# Mutating an antibody Fv against a DUF1292 domain-containing protein

The target was a DUF1292 domain-containing protein from Clostridiaceae.

Target sequence: MSEKTMKFTDDAGNKVEYAILEQKLINKTEYVAMAPVNDKSAVEIFKIAFDKNWNETLIQVESENELNMVRQVSSIKF

Starting Fv, numbered sequentially along each chain: VH: EVQLVESGGGLVQPGRSLRLSCTASGFSFDQYKMSWVRQAPGKGLEWVAEINIEFFGLHTEYAESVKGRFTISRDDSKSIVYLQMNSLRTEDTALYYCTRVEAEFPMRSGSPHYWMDVWGKGTTVTVSS VL: DIQMTQSPSSVSASVGDRVTITCRASQSIGSNLNWYQQKPGKAPKLLIYAASNLQSGVPSRFSGSGSGTDFTLTISSLQPEDFASYFCQQHYSPPITFGGGTKVEME

Predicted structure:
């Protein structure tokens, strides 16, 4: 199975590629654990949302309460 | 080699149906949004429809001129995207291209960027009495 | 719906000339504008994505600039293989729309 990835632009404007490690549905919100393809230990949690134009967006989860909710169902340490 | 190969075009009468197929090879098909773009003879490019990946819920969008008549779908196990075209009209006559849509997401706030980085050679649909 | 107005509709130019093509969006699209090249009988080919990023394999004589509503494609020194039609395209929101095209032809 091919590695699933997403392409991002970081804070400095660099193009970076993230591997999709795990996806979980919690209370109708899709949460995704991802890490840079070249550093799988640097796990970050995102959630899928749609903007006013109905374009998909990925929002980085920063709230510790929200992160703890994802940790309860995740098989990945973060 | 990354390839998109369209098929299923032909000559049909108005009101009839046709199904186009686009077979993808050389890349991880299930990671890419796919679209159909058409070009009437001697005319410019017109976007027709798009279908997202399963990761984003397989969401579809259509040009107003085809909404309700055309249906885009995908079979990730076969690496095929389809365009079902019902109630065809003469103004649907065109060369139909399949495209791969690449995406780049901001880590911070902002709109994602999309572009059509791979195109097939197209399949011709002619709707004429 | 976002309308894309492309100008000029055609350009007569010689090899070595600097060619500039403009594209205007009917509302702000940020940098969500792409440029494609199409030669007769061929499928379109991506040149520039996200206003200013050069696609891999595209010669550096091609460049893109602009944001918001006004965008420019520049060919710094026209080559024989650059005689073609060029299309801008917004991918900011559906319906996805293309400019009407610019034909670059030999003087």
């Amino acid at each position: 199975m091919s590695e699933k990835t997403m392409k991002f632009t970081d804070d400095a404007g660099n193009k970076v590629e993230y591997a999709i490690l795990e996806q979980k549905l919690i209370n109708k919100t899709e949460y995704v654990a991802m890490a840079p393809v070249n550093d799988k230990s640097a796990v970050e949690i995102f959630k899928i949302a749609f903007d006013k134009n109905w374009n998909e967006t990925l929002i980085q989860v920063e709230s510790e309460n929200e992160l703890n909710m994802v940790r309860q169902v995740s098989s990945i340490k973060f | 080699e990354v390839q998109l190969v369209e098929s299923g075009g032909g000559l049909v009468q108005p009101g009839r149906s046709l199904r186009l197929s686009c077979t993808a090879s050389g890349f991880s098909f299930d990671q890419y949004k796919m679209s159909w773009v058409r070009q009437a003879p001697g005319k410019g490019l017109e976007w027709v429809a798009e279908i997202n990946i399963e990761f984003f819920g397989l969401h579809t969008e259509y040009a107003e001129s085809v909404k309700g008549r055309f249906t885009i779908s995908r079979d990730d196990s076969k690496s095929i995207v389809y365009l079902q075209m019902n109630s065809l009209r003469t103004e649907d006559t065109a060369l139909y291209y399949c495209t791969r849509v690449e995406a780049e997401f901001p880590m911070r706030s902002g709109s994602p960027h999309y572009w059509m980085d791979v195109w097939g050679k197209g399949t011709t649909v002619t709707v004429s009495s | 719906d976002i309308q894309m107005t492309q100008s000029p509709s055609s350009v007569s130019a010689s090899v070595g000339d600097r060619v500039t093509i403009t594209c205007r969006a009917s509302q702000s699209i940020g940098s969500n504008l792409n440029w494609y090249q199409q030669k007769p009988g061929k499928a379109p080919k991506l040149l520039i994505y996200a206003a200013s990023n050069l696609q891999s394999g595209v010669p550096s004589r091609f460049s893109g600039s602009g944001s918001g509503t006004d965008f420019t494609l520049t060919i710094s020194s026209l080559q024989p293989e650059d005689f073609a039609s060029y299309f801008c395209q917004q991918h900011y929101s559906p319906p996805i729309t293309f400019g009407g095209g610019t034909k670059v032809e030999m003087e």

All structures and binding outcomes here were computed, and none came from an assay.

1. Versus the starting design, heavy-chain F56D was predicted to bind worse. Phe56, in CDR-H2, had rested against the target's Met6, Ile48, Glu56 and Leu58, whereas the aspartate could not be placed with confidence. A carboxylate probably suited this largely hydrophobic patch poorly, especially beside an acidic residue.

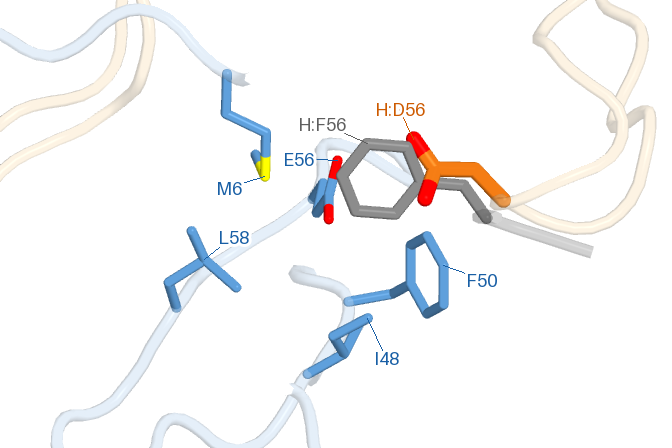
Heavy-chain F56D, with the old side chain in gray, the new one in orange, and target Met6, Ile48, Phe50, Glu56 and Leu58 in blue. Here and below, any dashes link polar atoms that lie close in one sampled model; the text counts only contacts that most of the models share.

2. When it came to heavy-chain F105Y, modelled binding got far better. Both rings at this CDR-H3 position lay against target Met6, Phe8, Glu56 and Leu58, with the backbone hydrogen-bonded to the target strand at Lys7 and Thr9. Tyrosine added a hydrogen bond to target Glu56, the likeliest source of the gain, although contacts elsewhere also shifted. This candidate became the running best.

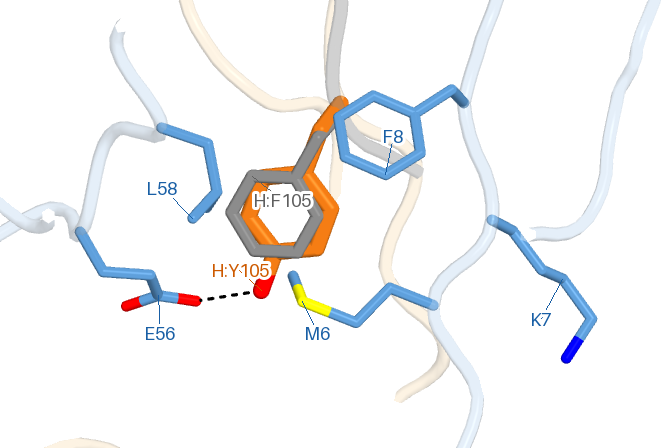
Heavy-chain F105Y with target Met6, Lys7, Phe8, Glu56 and Leu58.

3. Under heavy-chain E104D/R108T with light-chain Y49N, predicted affinity went down. The shorter Asp104 kept a hydrogen bond to target Thr9 but lost the packing and salt bridge with Lys15. Thr108 gave up a salt bridge to target Glu62 and only grazed Asp11, while light-chain position 49 lost its faint contact with target Lys15. Any of these losses could have contributed.

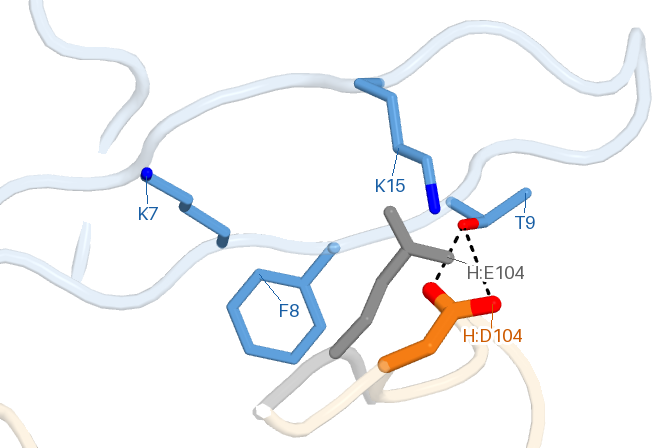
Heavy-chain E104D with target Lys7, Phe8, Thr9 and Lys15.

4. With heavy-chain M107L, binding was expected to stay about level with the running best. Leucine kept methionine's contacts with target Phe8, Asp10 and Tyr18 and the backbone bond to Thr9, trading packing against Thr9 for Phe46. A hydrophobic side chain of similar size apparently served as well, and methionine stayed.

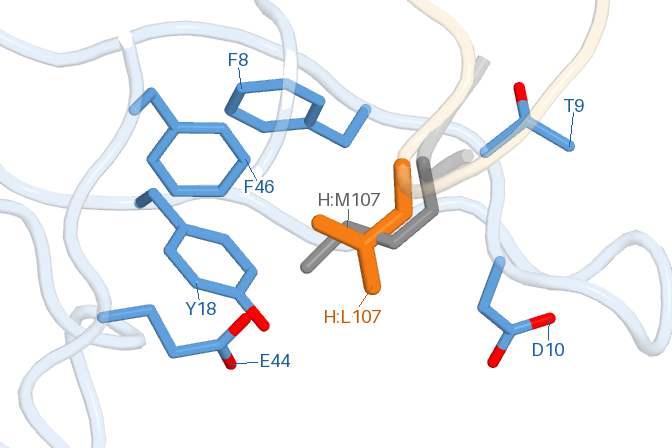
Heavy-chain M107L with target Phe8, Thr9, Asp10, Tyr18 and Phe46.

5. Heavy-chain E104Q, compared with the running best, was predicted to reduce affinity. Glutamine still hydrogen-bonded to target Thr9 and lay against Lys15, and it also reached Phe8, but the salt bridge to Lys15 was gone. Remaining polar while giving up the charge seemed a poor exchange.

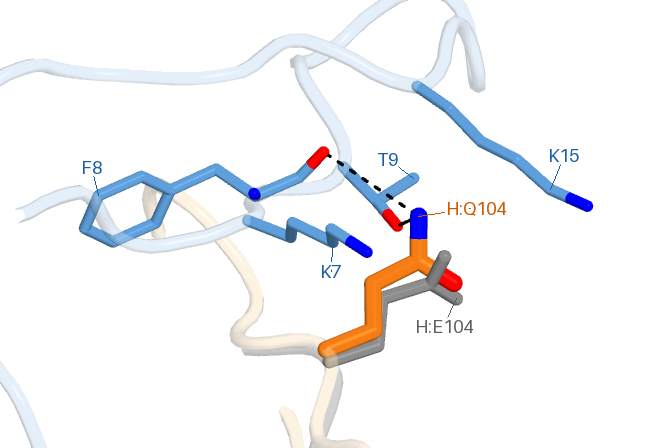
Heavy-chain E104Q with target Lys7, Phe8, Thr9 and Lys15.

6. Versus the running best, heavy-chain E104I bound better in the prediction. Isoleucine gave up both the hydrogen bond to target Thr9 and the salt bridge to Lys15, nestling instead against Lys7, Phe8 and Lys15. Lysines have long hydrocarbon stems, and β-branched residues favor an extended backbone, so packing and strand geometry may have outweighed the polar losses. The mutation was carried forward.

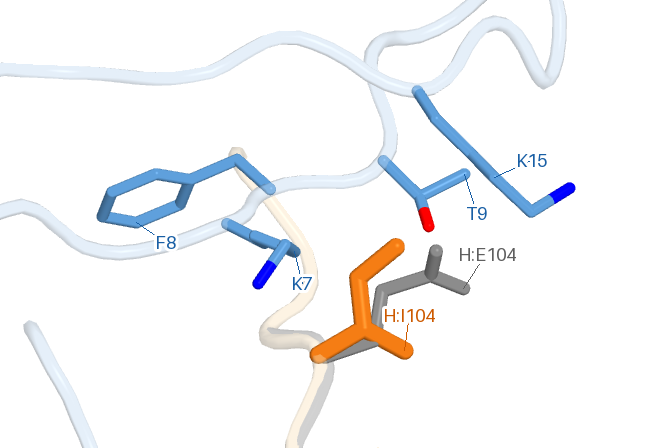
Heavy-chain E104I with target Lys7, Phe8, Thr9 and Lys15.

7. As for light-chain P94L, computed binding stayed about where it was. The CDR-L3 proline had leaned on target Asn53, which leucine hardly reached, and neighboring light-chain Ser93 lost its hydrogen bond to the same residue. These contacts either mattered little or were offset by new heavy-chain packing. Proline was retained.

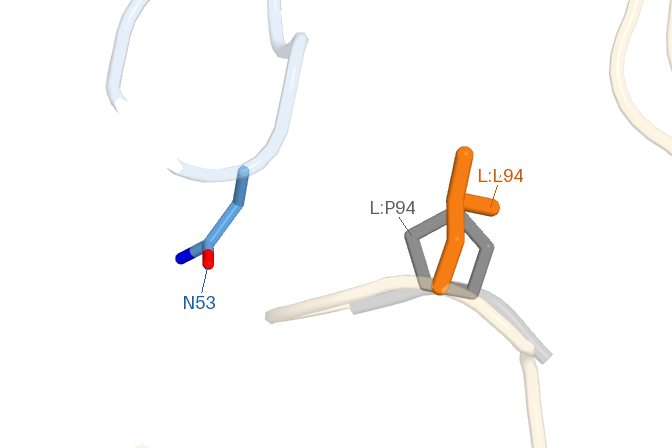
Light-chain P94L with target Asn53.

8. Under heavy-chain I104F, predicted affinity fell sharply. Phenylalanine still met target Lys7 and Lys15 but no longer Phe8, a change that hardly explained so large a drop. Hydrophobicity alone was evidently not enough, and the compact, branched shape of isoleucine may have been what counted.

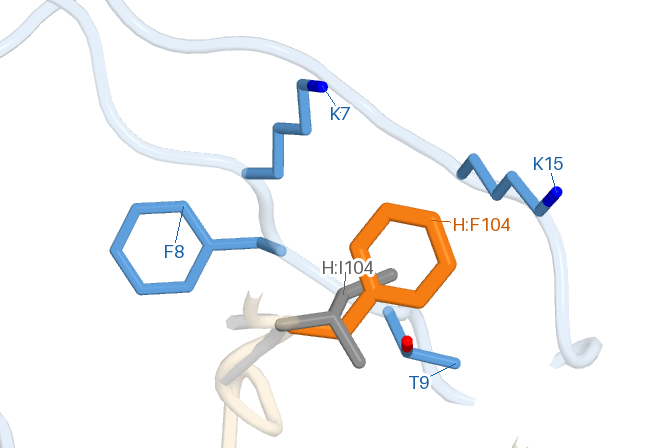
Heavy-chain I104F with target Lys7, Phe8, Thr9 and Lys15.

9. Once heavy-chain I104D/P106W and light-chain N53L were introduced, binding was expected to decrease relative to the running best. Asp104 replaced isoleucine's packing with a hydrogen bond to target Thr9 and a salt bridge to Lys15. Trp106 settled against target Thr9 and Asp10, while light-chain position 53 lost its hydrogen bond to target Lys15. Losing isoleucine was a plausible cost, but the three effects could not be separated.

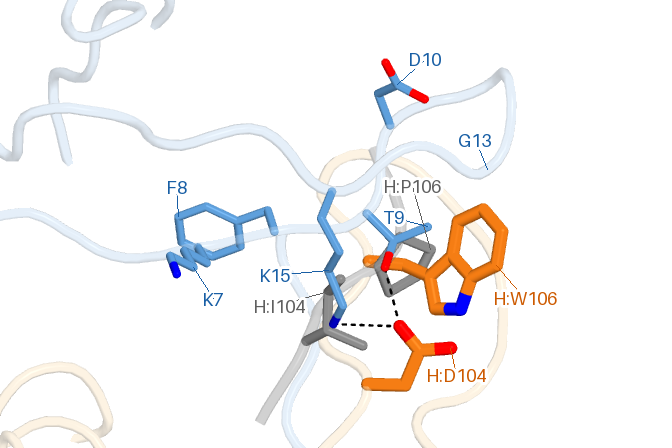
Heavy-chain I104D/P106W with target Lys7, Phe8, Thr9, Asp10 and Lys15.

10. Heavy-chain F55L/R108S with light-chain S93A was predicted to enhance affinity over the running best. Leu55, in CDR-H2, kept contact with target Gln23 and Ile48 but not Ile20 or Val32. Ser108 lost arginine's salt bridge to target Asp11, and Ala93 rested against target Asn53 instead of hydrogen-bonding to it. Heavy-chain Ser111 gained a hydrogen bond to target Asp51, but the contacts gave no clear reason for the improvement. All three mutations went forward together.

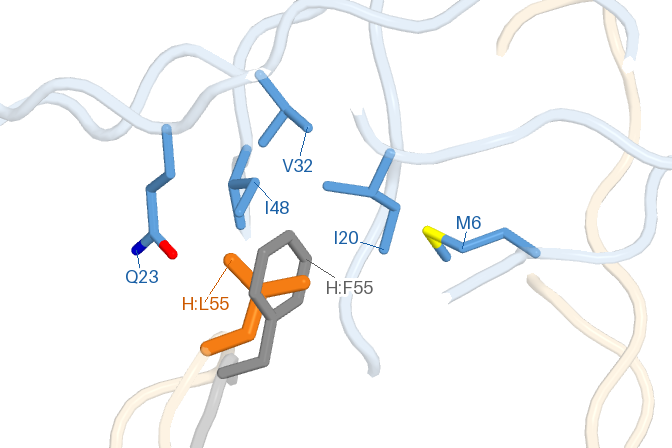
Heavy-chain F55L with target Met6, Ile20, Gln23, Val32 and Ile48.

11. Versus the running best, light-chain Y92F was modelled to bind about equally well. This CDR-L3 residue hydrogen-bonded to target Asn55 through its backbone with either ring, so the hydroxyl appeared dispensable. The running best kept tyrosine.

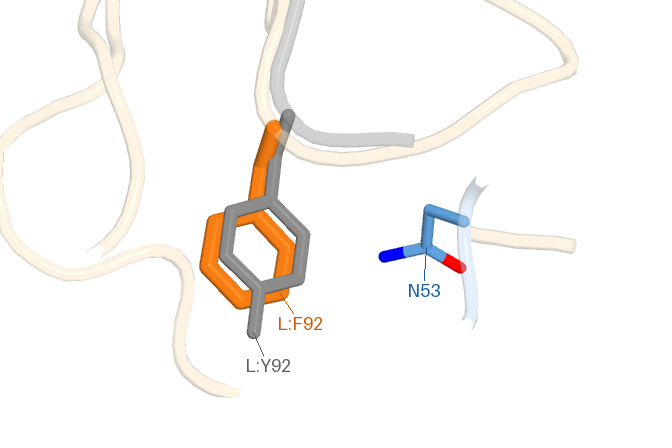
Light-chain Y92F with target Asn53.

12. When it came to heavy-chain M107A, predicted binding got worse. Alanine preserved the backbone bond to target Thr9 and the contact with Asp10, but could not reach the rings of Phe8 and Tyr18. Since leucine had been tolerated, the position seemed to need hydrophobic bulk rather than methionine specifically.

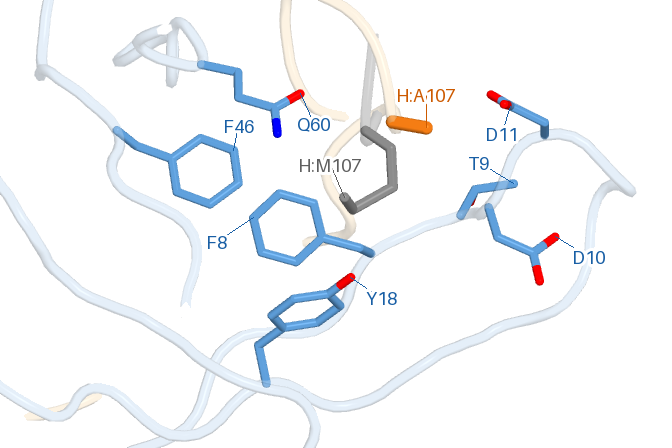
Heavy-chain M107A with target Phe8, Thr9, Asp10, Tyr18 and Phe46.

13. Under light-chain A93G, computed affinity held roughly steady. Removing the methyl group left only a glancing contact with target Asn53, again suggesting that this spot contributed little. Alanine remained in place.

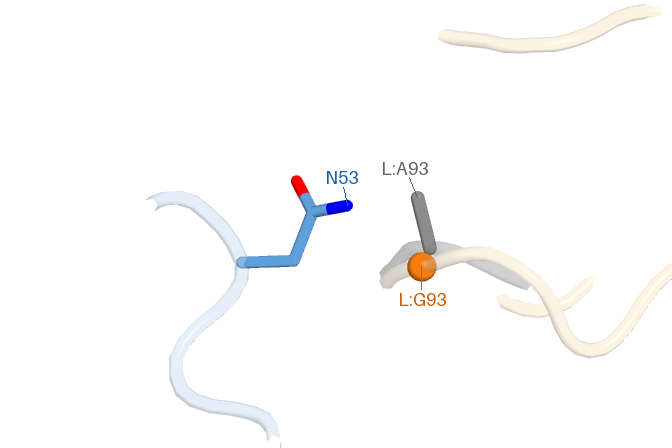
Light-chain A93G with target Asn53.

14. With heavy-chain P106A, binding was expected to increase relative to the running best. Neither residue did more than brush target Phe8 and Thr9, but the surrounding contacts changed. Heavy-chain Gly110 formed a backbone hydrogen bond with target Leu58, heavy-chain Phe56 also met that leucine, and heavy-chain Met107 reached target Gln60, while CDR-H3 gave up contacts with target Asp10, Asp51 and Asn55. Removing proline's constraint may have let the loop settle more favorably. This candidate became the running best.

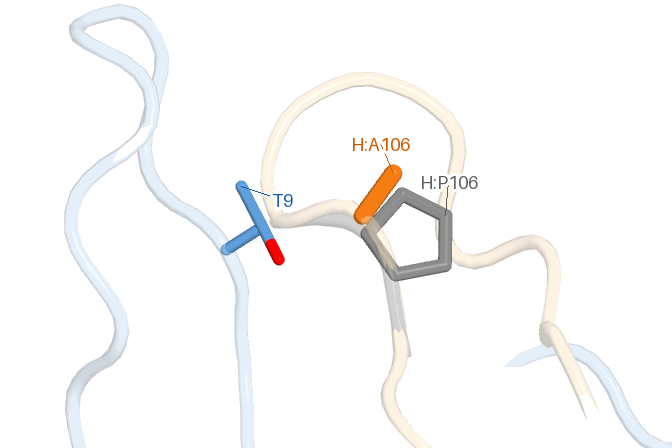
Heavy-chain P106A with target Thr9.

15. Heavy-chain I104F/Y105L with light-chain Y49Q was predicted to reduce affinity greatly compared with the running best. Phe104 touched the same target residues as isoleucine, and Leu105 kept tyrosine's packing partners and backbone bonds but lost the hydrogen bond to target Glu56. In the light-chain framework, Gln49 lost the hydrogen bond and most of the contact with target Lys15. I104F alone had already been very costly, so the share of the other two was uncertain.

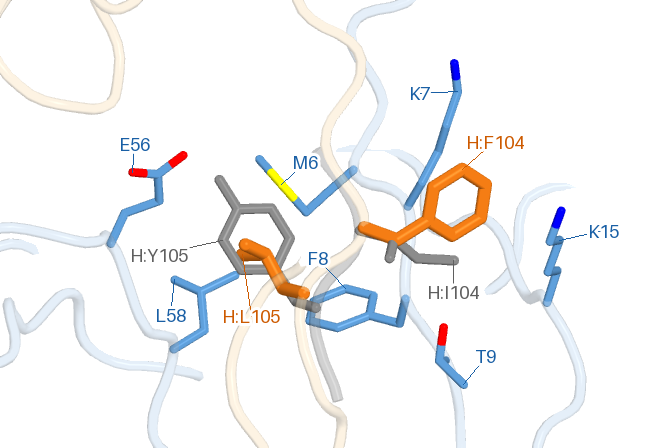
Heavy-chain I104F/Y105L with target Met6, Lys7, Phe8, Lys15, Glu56 and Leu58.

16. Versus the running best, heavy-chain I104E/Y105F/G110Y was predicted to bind far worse. Glu104 restored the polar bonds to target Thr9 and Lys15 but left Phe8, and Phe105 lost its hold on target Glu56. Tyr110 kept the backbone bond to target Leu58 and added packing against Phe8, Phe46 and Leu58. Undoing two earlier gains probably explained much of the drop, leaving the effect of G110Y itself unknown.

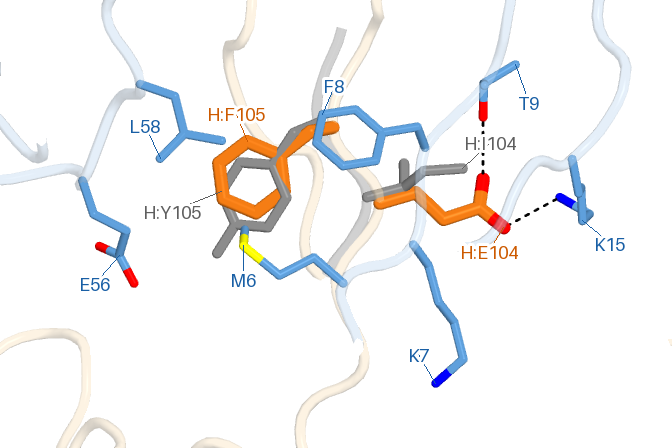
Heavy-chain I104E/Y105F with target Lys7, Phe8, Thr9, Lys15, Glu56 and Leu58.

The best design overall was candidate 14, carrying heavy-chain F55L/E104I/F105Y/P106A/R108S and light-chain S93A. It was predicted to bind far better than the starting Fv, and its interface was modelled with confidence.

Final sequence: VH: EVQLVESGGGLVQPGRSLRLSCTASGFSFDQYKMSWVRQAPGKGLEWVAEINIELFGLHTEYAESVKGRFTISRDDSKSIVYLQMNSLRTEDTALYYCTRVEAIYAMSSGSPHYWMDVWGKGTTVTVSS VL: DIQMTQSPSSVSASVGDRVTITCRASQSIGSNLNWYQQKPGKAPKLLIYAASNLQSGVPSRFSGSGSGTDFTLTISSLQPEDFASYFCQQHYAPPITFGGGTKVEME

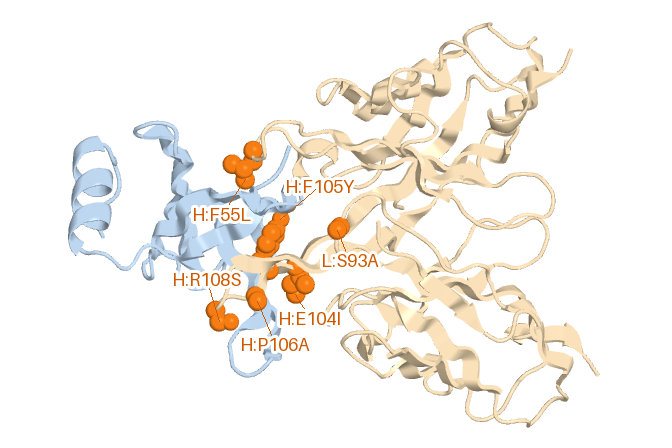
The final complex, with the target in pale blue, the binder in pale orange, and side chains that differ from the start as orange spheres.

The predictions favored a binder whose CDR-H3 backbone paired with the target at Lys7, Thr9 and Leu58, through heavy-chain positions 105, 107 and 110. Along that loop, they preferred isoleucine at 104 against the target's lysines, tyrosine at 105 to combine packing with a hydrogen bond to target Glu56, alanine over proline at 106, and methionine or leucine at 107 against target Phe8 and Tyr18. Heavy-chain Phe56 covered the hydrophobic patch around target Met6, Ile48 and Leu58. Heavy-chain Leu55 and Ser108 and light-chain Ala93 were favored only as a group, and single changes at light-chain positions 92 to 94 made little difference.

In the heavy chain, the predictions argued against aspartate at 56, glutamine or especially phenylalanine at 104, and a side chain as small as alanine at 107. Salt bridges were an unreliable guide, since predicted binding improved in candidates that gave them up at heavy-chain positions 104 and 108.